The binder covers a patch of bacterial serine acetyltransferase made mostly of loops, where exposed backbone lies among small hydrophobic, polar and charged side chains. The binder is a 74-residue miniprotein that meets this surface with its first helix, the following loop and a sheet. Nothing here rests on binding measurements: every structure and outcome is a computed prediction.

Target sequence: MSIIEDARLIMKKDKAAKSLLEVVLCYPGLHALIFYKIARKFYLKRMFFIARLISQLGRFFTGIEIHPGAKIGKGLFIDHGMGVVIGETAEIGDNVTIYHGVTLGATGNETTVKRHPTVEDDVIIGAGAKILGPVRIGRGAKIGANAVVLKDVPPYTTVVGIPAVEVKRRREKMLREVFQ

Starting binder: ERITDEELDVLFIMENIEIEISAEIEGDDPDNYDEHQVMRYRELDTGIVVVVEIEYEYRDGELVDAEVDLSAYR

Modelled complex:
């Protein structure tokens, strides 16, 4: 996917974006993705040192650390991005939104190669959330800011808190809309 | 109390928010206790505050139940 296509997808998600030029030049989330894509080319050729060096340059310029081993789908929007860390075995689907300070990390006790989360399509991850270990975050799930997620999250589920638990209150809002 | 879509968006934070977290523990047994957790999310541009209250119940060292209440005010 070209840089321009990535920028257009970001403009669709971010109502504050004034122009494509603004996104290309001023959005650190896009810059981090560019560094990641370059670093990943070297990573896939098993040139690990150079891949990590390029990734670390990306972190220096953007405040966003994306390991070149991570598998990232289309349309990832990292908003502001300072303090975002995405680990080596993380998998991110399409149309995911990640706010600043989010960690897709390991717990440090894993015995398998897959140590980082799998985030499915259309997930929104609130600022500062920590998703740790090889957990699966289902399609369309929403992770509240500063939540700590240590277990799988079902599709289309909102979780909050430390540890993260399901929010069930939306049921009342839907019933009112039906009974008008 | 009803929470609007705008107020719910504060939980995911767009840009300019303060977050305050506190907890109280009820019980003196480390394997059997309850926790009342409060998270306050204040959106600085609008003044909207979303309050998340969670009652966690731990029995035999395991989380067995949690109840979440959401509210908002300006």

At the start, the binder's Leu11 and Phe12 form backbone hydrogen bonds with target Ala145 and Ala127, respectively. Its Gln37, Tyr41 and Tyr56 hydrogen-bond to the target's backbone, while hydrophobic sheet residues cover target Val160, Val165 and Val167. Each step makes one or two replacements in the reference, meaning the best design so far, and is compared with it.

The Y41D variant is predicted to be a far worse binder than the reference. In the binder's second strand, Tyr41 rests against target Ala145 and hydrogen-bonds to its backbone. Aspartate is short and charged, so it probably can neither reach that backbone nor cover the alanine. The variant's placement on the target is too uncertain to read new contacts from it.

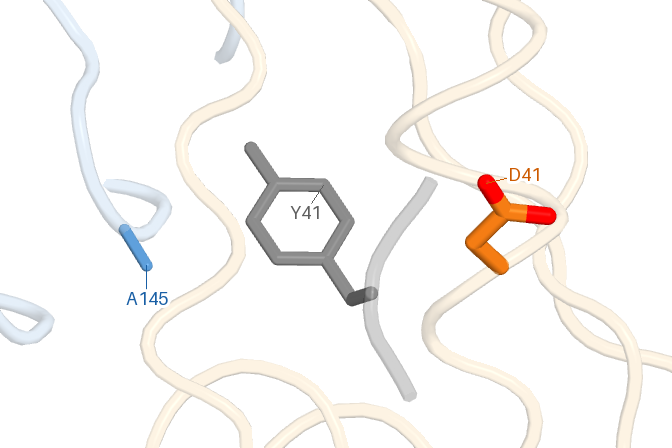
Y41D near target Ala145, with the variant laid onto the earlier design's pose; in close-ups the old side chain is gray, the new one orange and target residues blue. The close-ups each come from a single predicted structure, whose polar contacts are dashed; the discussion ignores those that don't recur across predictions.

The computed outcome of M39K with L63M is a less stable complex. Met39, in the second strand, lies against target Asn146, whereas lysine only grazes target Gly161 and Ile162. In the fourth strand, Met63 sits more fully on target Pro163 and Val165 than leucine does. Despite some added packing, the binder's Gln37 and Tyr41 lose their hydrogen bonds and its Val52 leaves target Val160. Those losses may outweigh the gains, though this step cannot separate the two replacements.

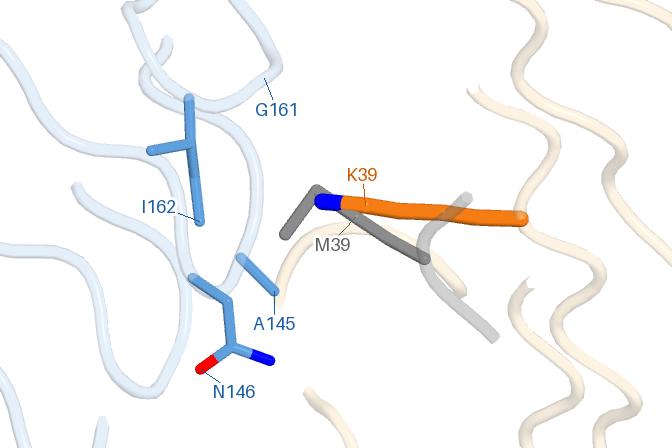
M39K with target Ala145, Asn146, Gly161 and Ile162.

Next comes D69P, and the resulting binder is modelled as looser than the reference. Neither residue at this fourth-strand position keeps a contact with the target, yet the binder settles differently. Proline lacks a backbone NH and fits poorly within strands, so it may distort the sheet that presents the neighbouring binder residues Val68 and Leu70.

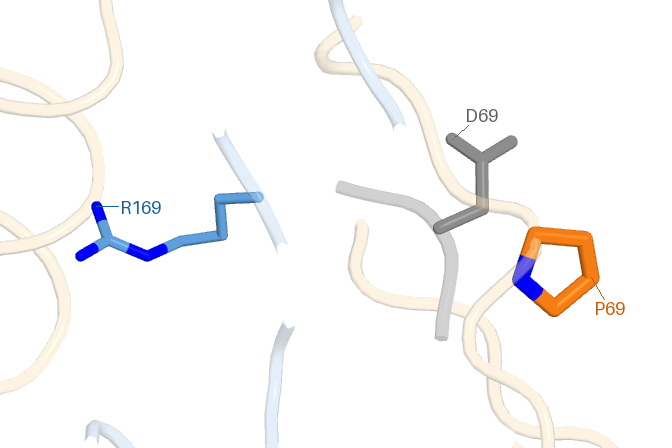
D69P with target Arg169.

Were the binder to take on L8F and I13A, the expected result would be improved binding. Leu8, in the first helix, has no lasting hold on the target, but phenylalanine reaches target Thr158 and Arg169. A flat ring is well suited to lying along an arginine side chain. The binder's Asp5 also gains a salt bridge to that arginine. In the loop, Ile13 brushes target Tyr99, and alanine makes similarly faint contacts with Tyr99, Ala127 and Ala145. The pair shares the credit for now, and both enter the reference.

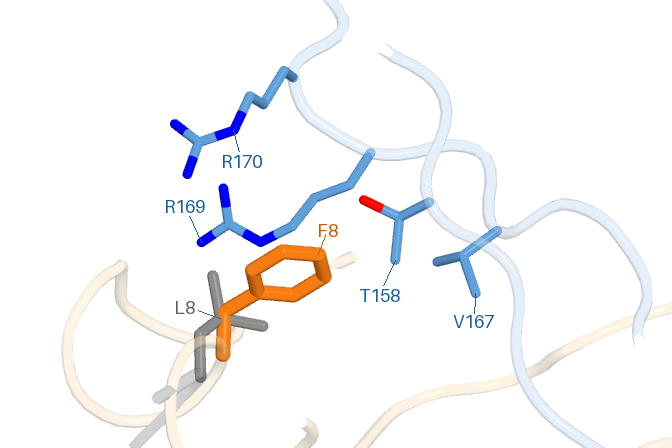
L8F with target Thr158, Val167, Arg169 and Arg170.

Should E15K be made, recognition of the target is predicted to stay about the same. In this background, neither glutamate nor lysine at this loop position engages the target consistently, which may be why reversing the charge matters so little. The reference keeps Glu15.

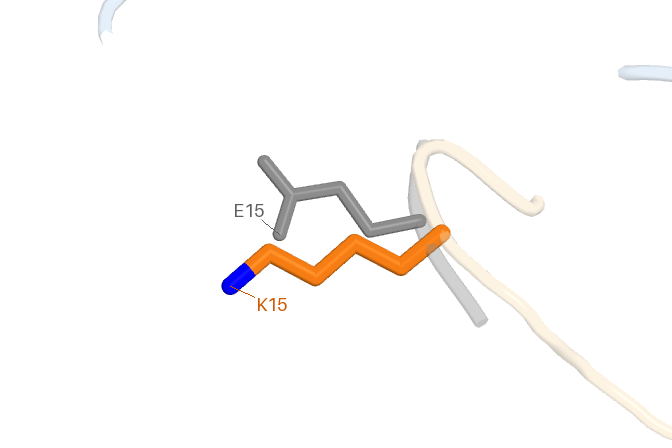
E15K, with no target residue close enough to be drawn.

With E1R and F8V, the variant is predicted to bind worse than the reference. The binder's Glu1 only skims target Arg169 and Arg170, and arginine in its place finds no partner. Val8 gives up the ring's contacts with target Thr158 and Arg169, and the salt bridge from binder Asp5 disappears. Valine's short reach is a plausible cause, but the added positive charge could also contribute.

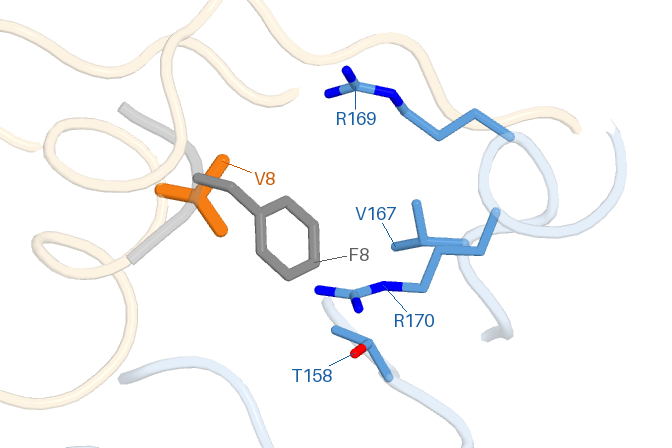
F8V with target Thr158, Val167, Arg169 and Arg170.

F12Y is computed to stabilize the complex. Phe12, in the first helix, lies over target Lys142, Ile143, Gly144 and Thr158, with its backbone bonded to target Ala127. Tyrosine loses that bond and rests instead on target Ile124 and Lys142, while the binder's Phe8 extends its contact to target Val167. The binder's Glu15 also comes near the like charge of target Asp14. These mixed changes do not clearly explain the gain, although the hydroxyl may favor a ring position that seats the helix better. Tyr12 is carried forward.

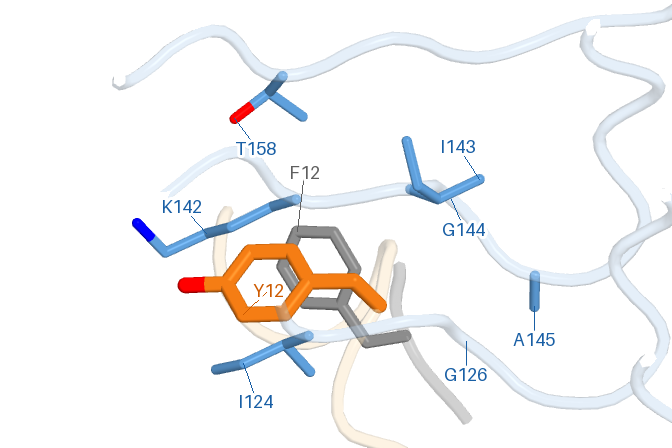
F12Y with target Ile124, Gly126, Lys142, Ile143, Gly144, Ala145 and Thr158.

When L63M is evaluated alone, the modelled binder is about as tight as the reference. The longer, flexible methionine again turns a glancing contact with target Pro163 and Val165 into a fuller one, without evident benefit, so Leu63 stays. This points to M39K as the likelier cause of the earlier loss, although the background has since changed.

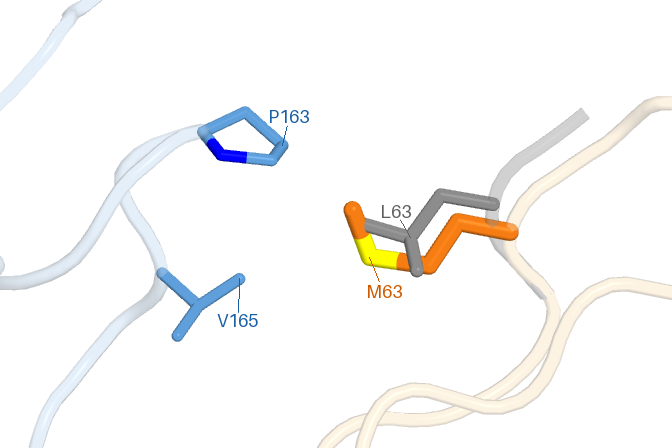
L63M with target Pro163 and Val165.

Taking on F8V and I19V would bring a large predicted loss of binding. Val8 lets go of target Thr158, Val167 and Arg169, and the binder's Asp5 loses its salt bridge. In the first strand, Ile19 covers target Ala145 and Asn146, whereas valine, one carbon smaller, only brushes Asn146. Both replacements remove hydrophobic contact, and their shares cannot be told apart.

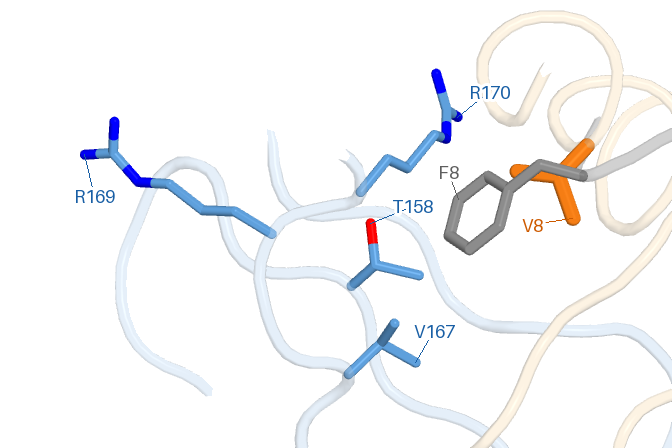
F8V with target Thr158, Val167, Arg169 and Arg170.

Should F8L be made, recognition of the target is expected to deteriorate sharply. Leucine still meets target Arg169 but leaves Thr158 and Val167, and a new hydrogen bond from binder Tyr12 to target Lys142 does not compensate. Because this replacement stands alone, it shows that Phe8 matters in its own right. Hydrophobicity is apparently insufficient without the breadth of the ring.

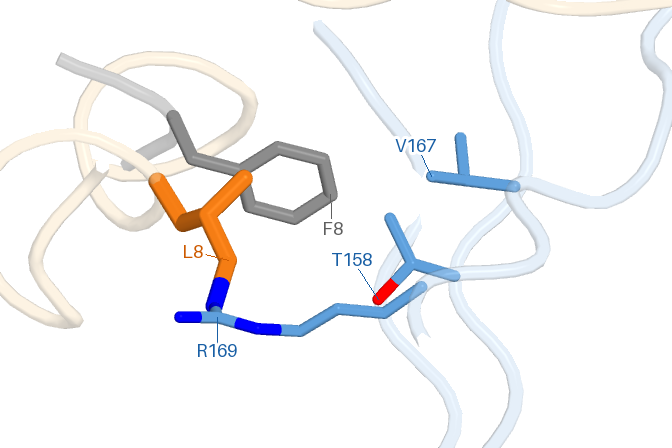
F8L with target Thr158, Val167 and Arg169.

The variant carrying Q37I and Y41T is predicted to be a far worse binder than the reference. Gln37 and Tyr41 reach from the second strand to the backbone of target Ile162 and Ala145, respectively, and neither new residue holds a contact. Isoleucine has no side-chain group for hydrogen bonding, and threonine's hydroxyl is probably too close to its own strand. The binder moves, so that its Tyr12 gains contacts with target Tyr99, Gly126 and Ala127, while its Asp5 loses Arg169 and its Phe8 loses Val167.

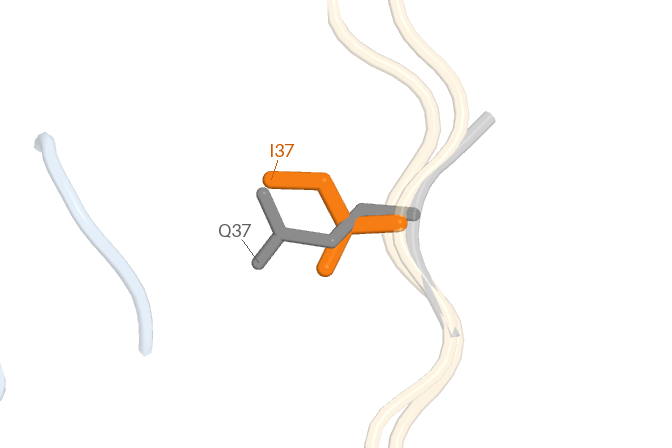
Q37I, with the old binder laid onto the new pose and no target residue close enough to be drawn.

Together, F8D and Y12M are computed to destabilize the complex. Asp8 hydrogen-bonds to target Thr158 and forms a salt bridge with Arg169, but does not cover Val167. Met12 keeps tyrosine's contacts with target Ile124 and Lys142 and adds Ile143. Elsewhere, binder Asp9 pairs with target Lys142, while binder Asp5 loses its salt bridge and Leu11 its backbone bond. The new polar contacts may largely substitute for old ones, and seem not to repay the removal of two rings.

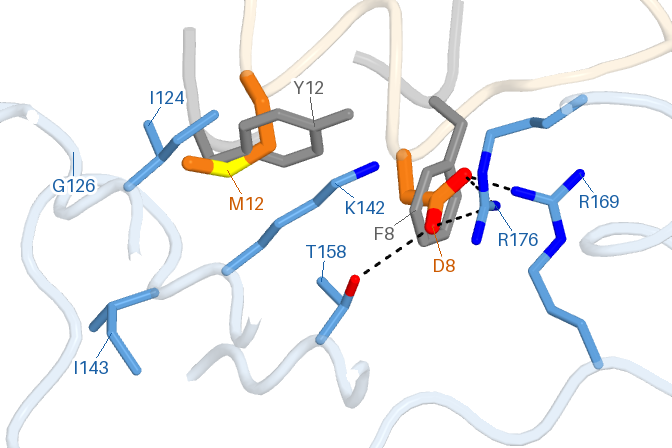
F8D and Y12M with target Ile124, Gly126, Lys142, Ile143, Thr158, Arg169 and Arg176.

The next step combines L11R and I21H, giving a binder modelled as far looser than the reference. Arg11 lacks the backbone bond that Leu11 makes from the helix to target Ala145. His21, in the first strand, presses on target Ile162, which isoleucine only grazes. The binder is repositioned, its Phe8 leaving target Thr158 and Val167 and its Asp5 leaving Arg169. A long, charged residue may unseat the helix, but the histidine cannot be ruled out.

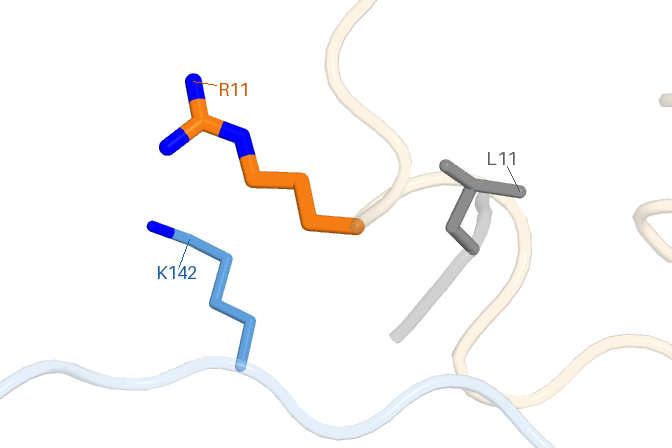
L11R near target Lys142, with the old binder laid onto the new pose.

Were the binder to take on M14A, the predicted result would be stronger binding. At this loop position, methionine and alanine both make only faint contact with target Tyr99. The changes lie elsewhere: binder Asp5 adds a salt bridge to target Arg171, and binder Glu15 hydrogen-bonds to target His80 and no longer sits near target Asp14. A smaller side chain may let the loop settle more comfortably. Ala14 joins the reference.

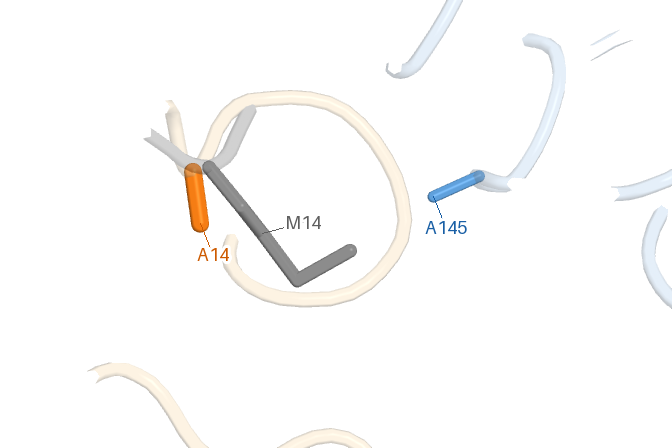
M14A with target Ala145.

With F8H, recognition of the target is expected to fall steeply. Histidine retains none of phenylalanine's contacts with target Thr158, Val167 and Arg169. The binder's Asp5 loses its salt bridges and its Ala13 loses a backbone hydrogen bond to target Tyr99, although its Tyr12 picks up target Ala127, Ile143 and Gly144. A smaller, more polar ring seems a poor substitute on this partly hydrophobic surface.

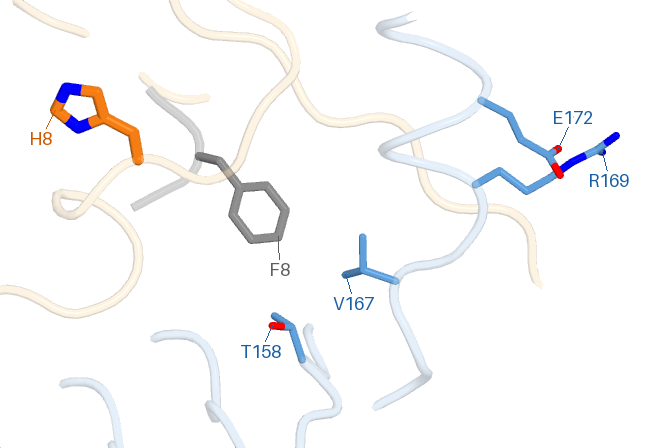
F8H with target Thr158, Val167, Arg169 and Glu172.

The L11A variant is predicted to bind far worse than the reference. The backbone bond to target Ala145 disappears, even though alanine has the same backbone atoms as leucine. The binder's Phe8 also leaves target Val167 and Arg169, and its Asp5 leaves Arg171. New contacts, including a salt bridge from binder Asp9 to target Lys142, do not make up for this. Since arginine loses the same backbone bond, leucine's hydrophobic bulk probably helps hold the helix in position.

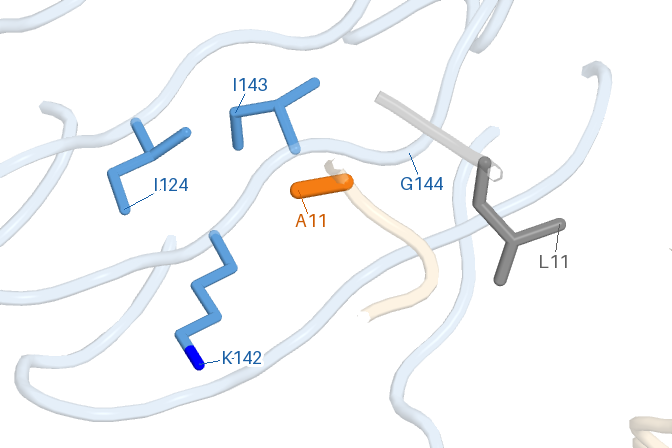
L11A with target Ile124, Lys142, Ile143 and Gly144, with the old binder laid onto the new pose.

The best design overall carries L8F, F12Y, I13A and M14A. It is predicted to bind far better than the starting binder, and its interface is modelled with confidence.

Final binder: ERITDEEFDVLYAAENIEIEISAEIEGDDPDNYDEHQVMRYRELDTGIVVVVEIEYEYRDGELVDAEVDLSAYR

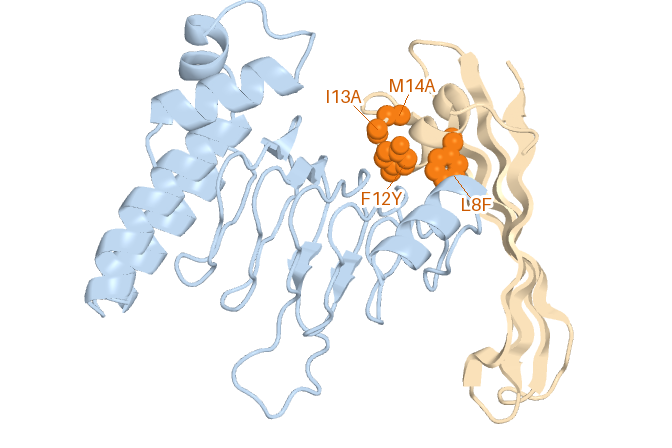
The whole final complex, with the target pale blue, the binder pale orange and the side chains that differ from the start as orange spheres.

Against this target, the predictions favor a helix with phenylalanine at binder position 8, spanning target Thr158, Val167 and Arg169, and an acidic residue at 5 facing target Arg169 and Arg171. They favor leucine at 11, whose backbone meets target Ala145, and tyrosine at 12, against target Ile124 and Lys142. In the following loop, alanine is preferred to methionine at 14, while alanine at 13 is supported only as part of a pair.

On the binder's sheet, the predictions favor keeping Tyr41 and, less certainly, Gln37, both long enough to hydrogen-bond to the target's backbone. Ile19 and Met39 also look worth keeping, though neither is tested alone. Val52, Ile54, Tyr56, Ala66 and Leu70 cover the target's stretch from Val160 to Val167, but are never varied. Positions 15 and 63 tolerate the replacements tried, although Glu15 gains its bond to target His80 only afterwards. The predictions argue against smaller or polar residues at binder position 8, tiny or charged ones at 11, short ones at 41 and proline at 69, even when a replacement brings new contacts elsewhere.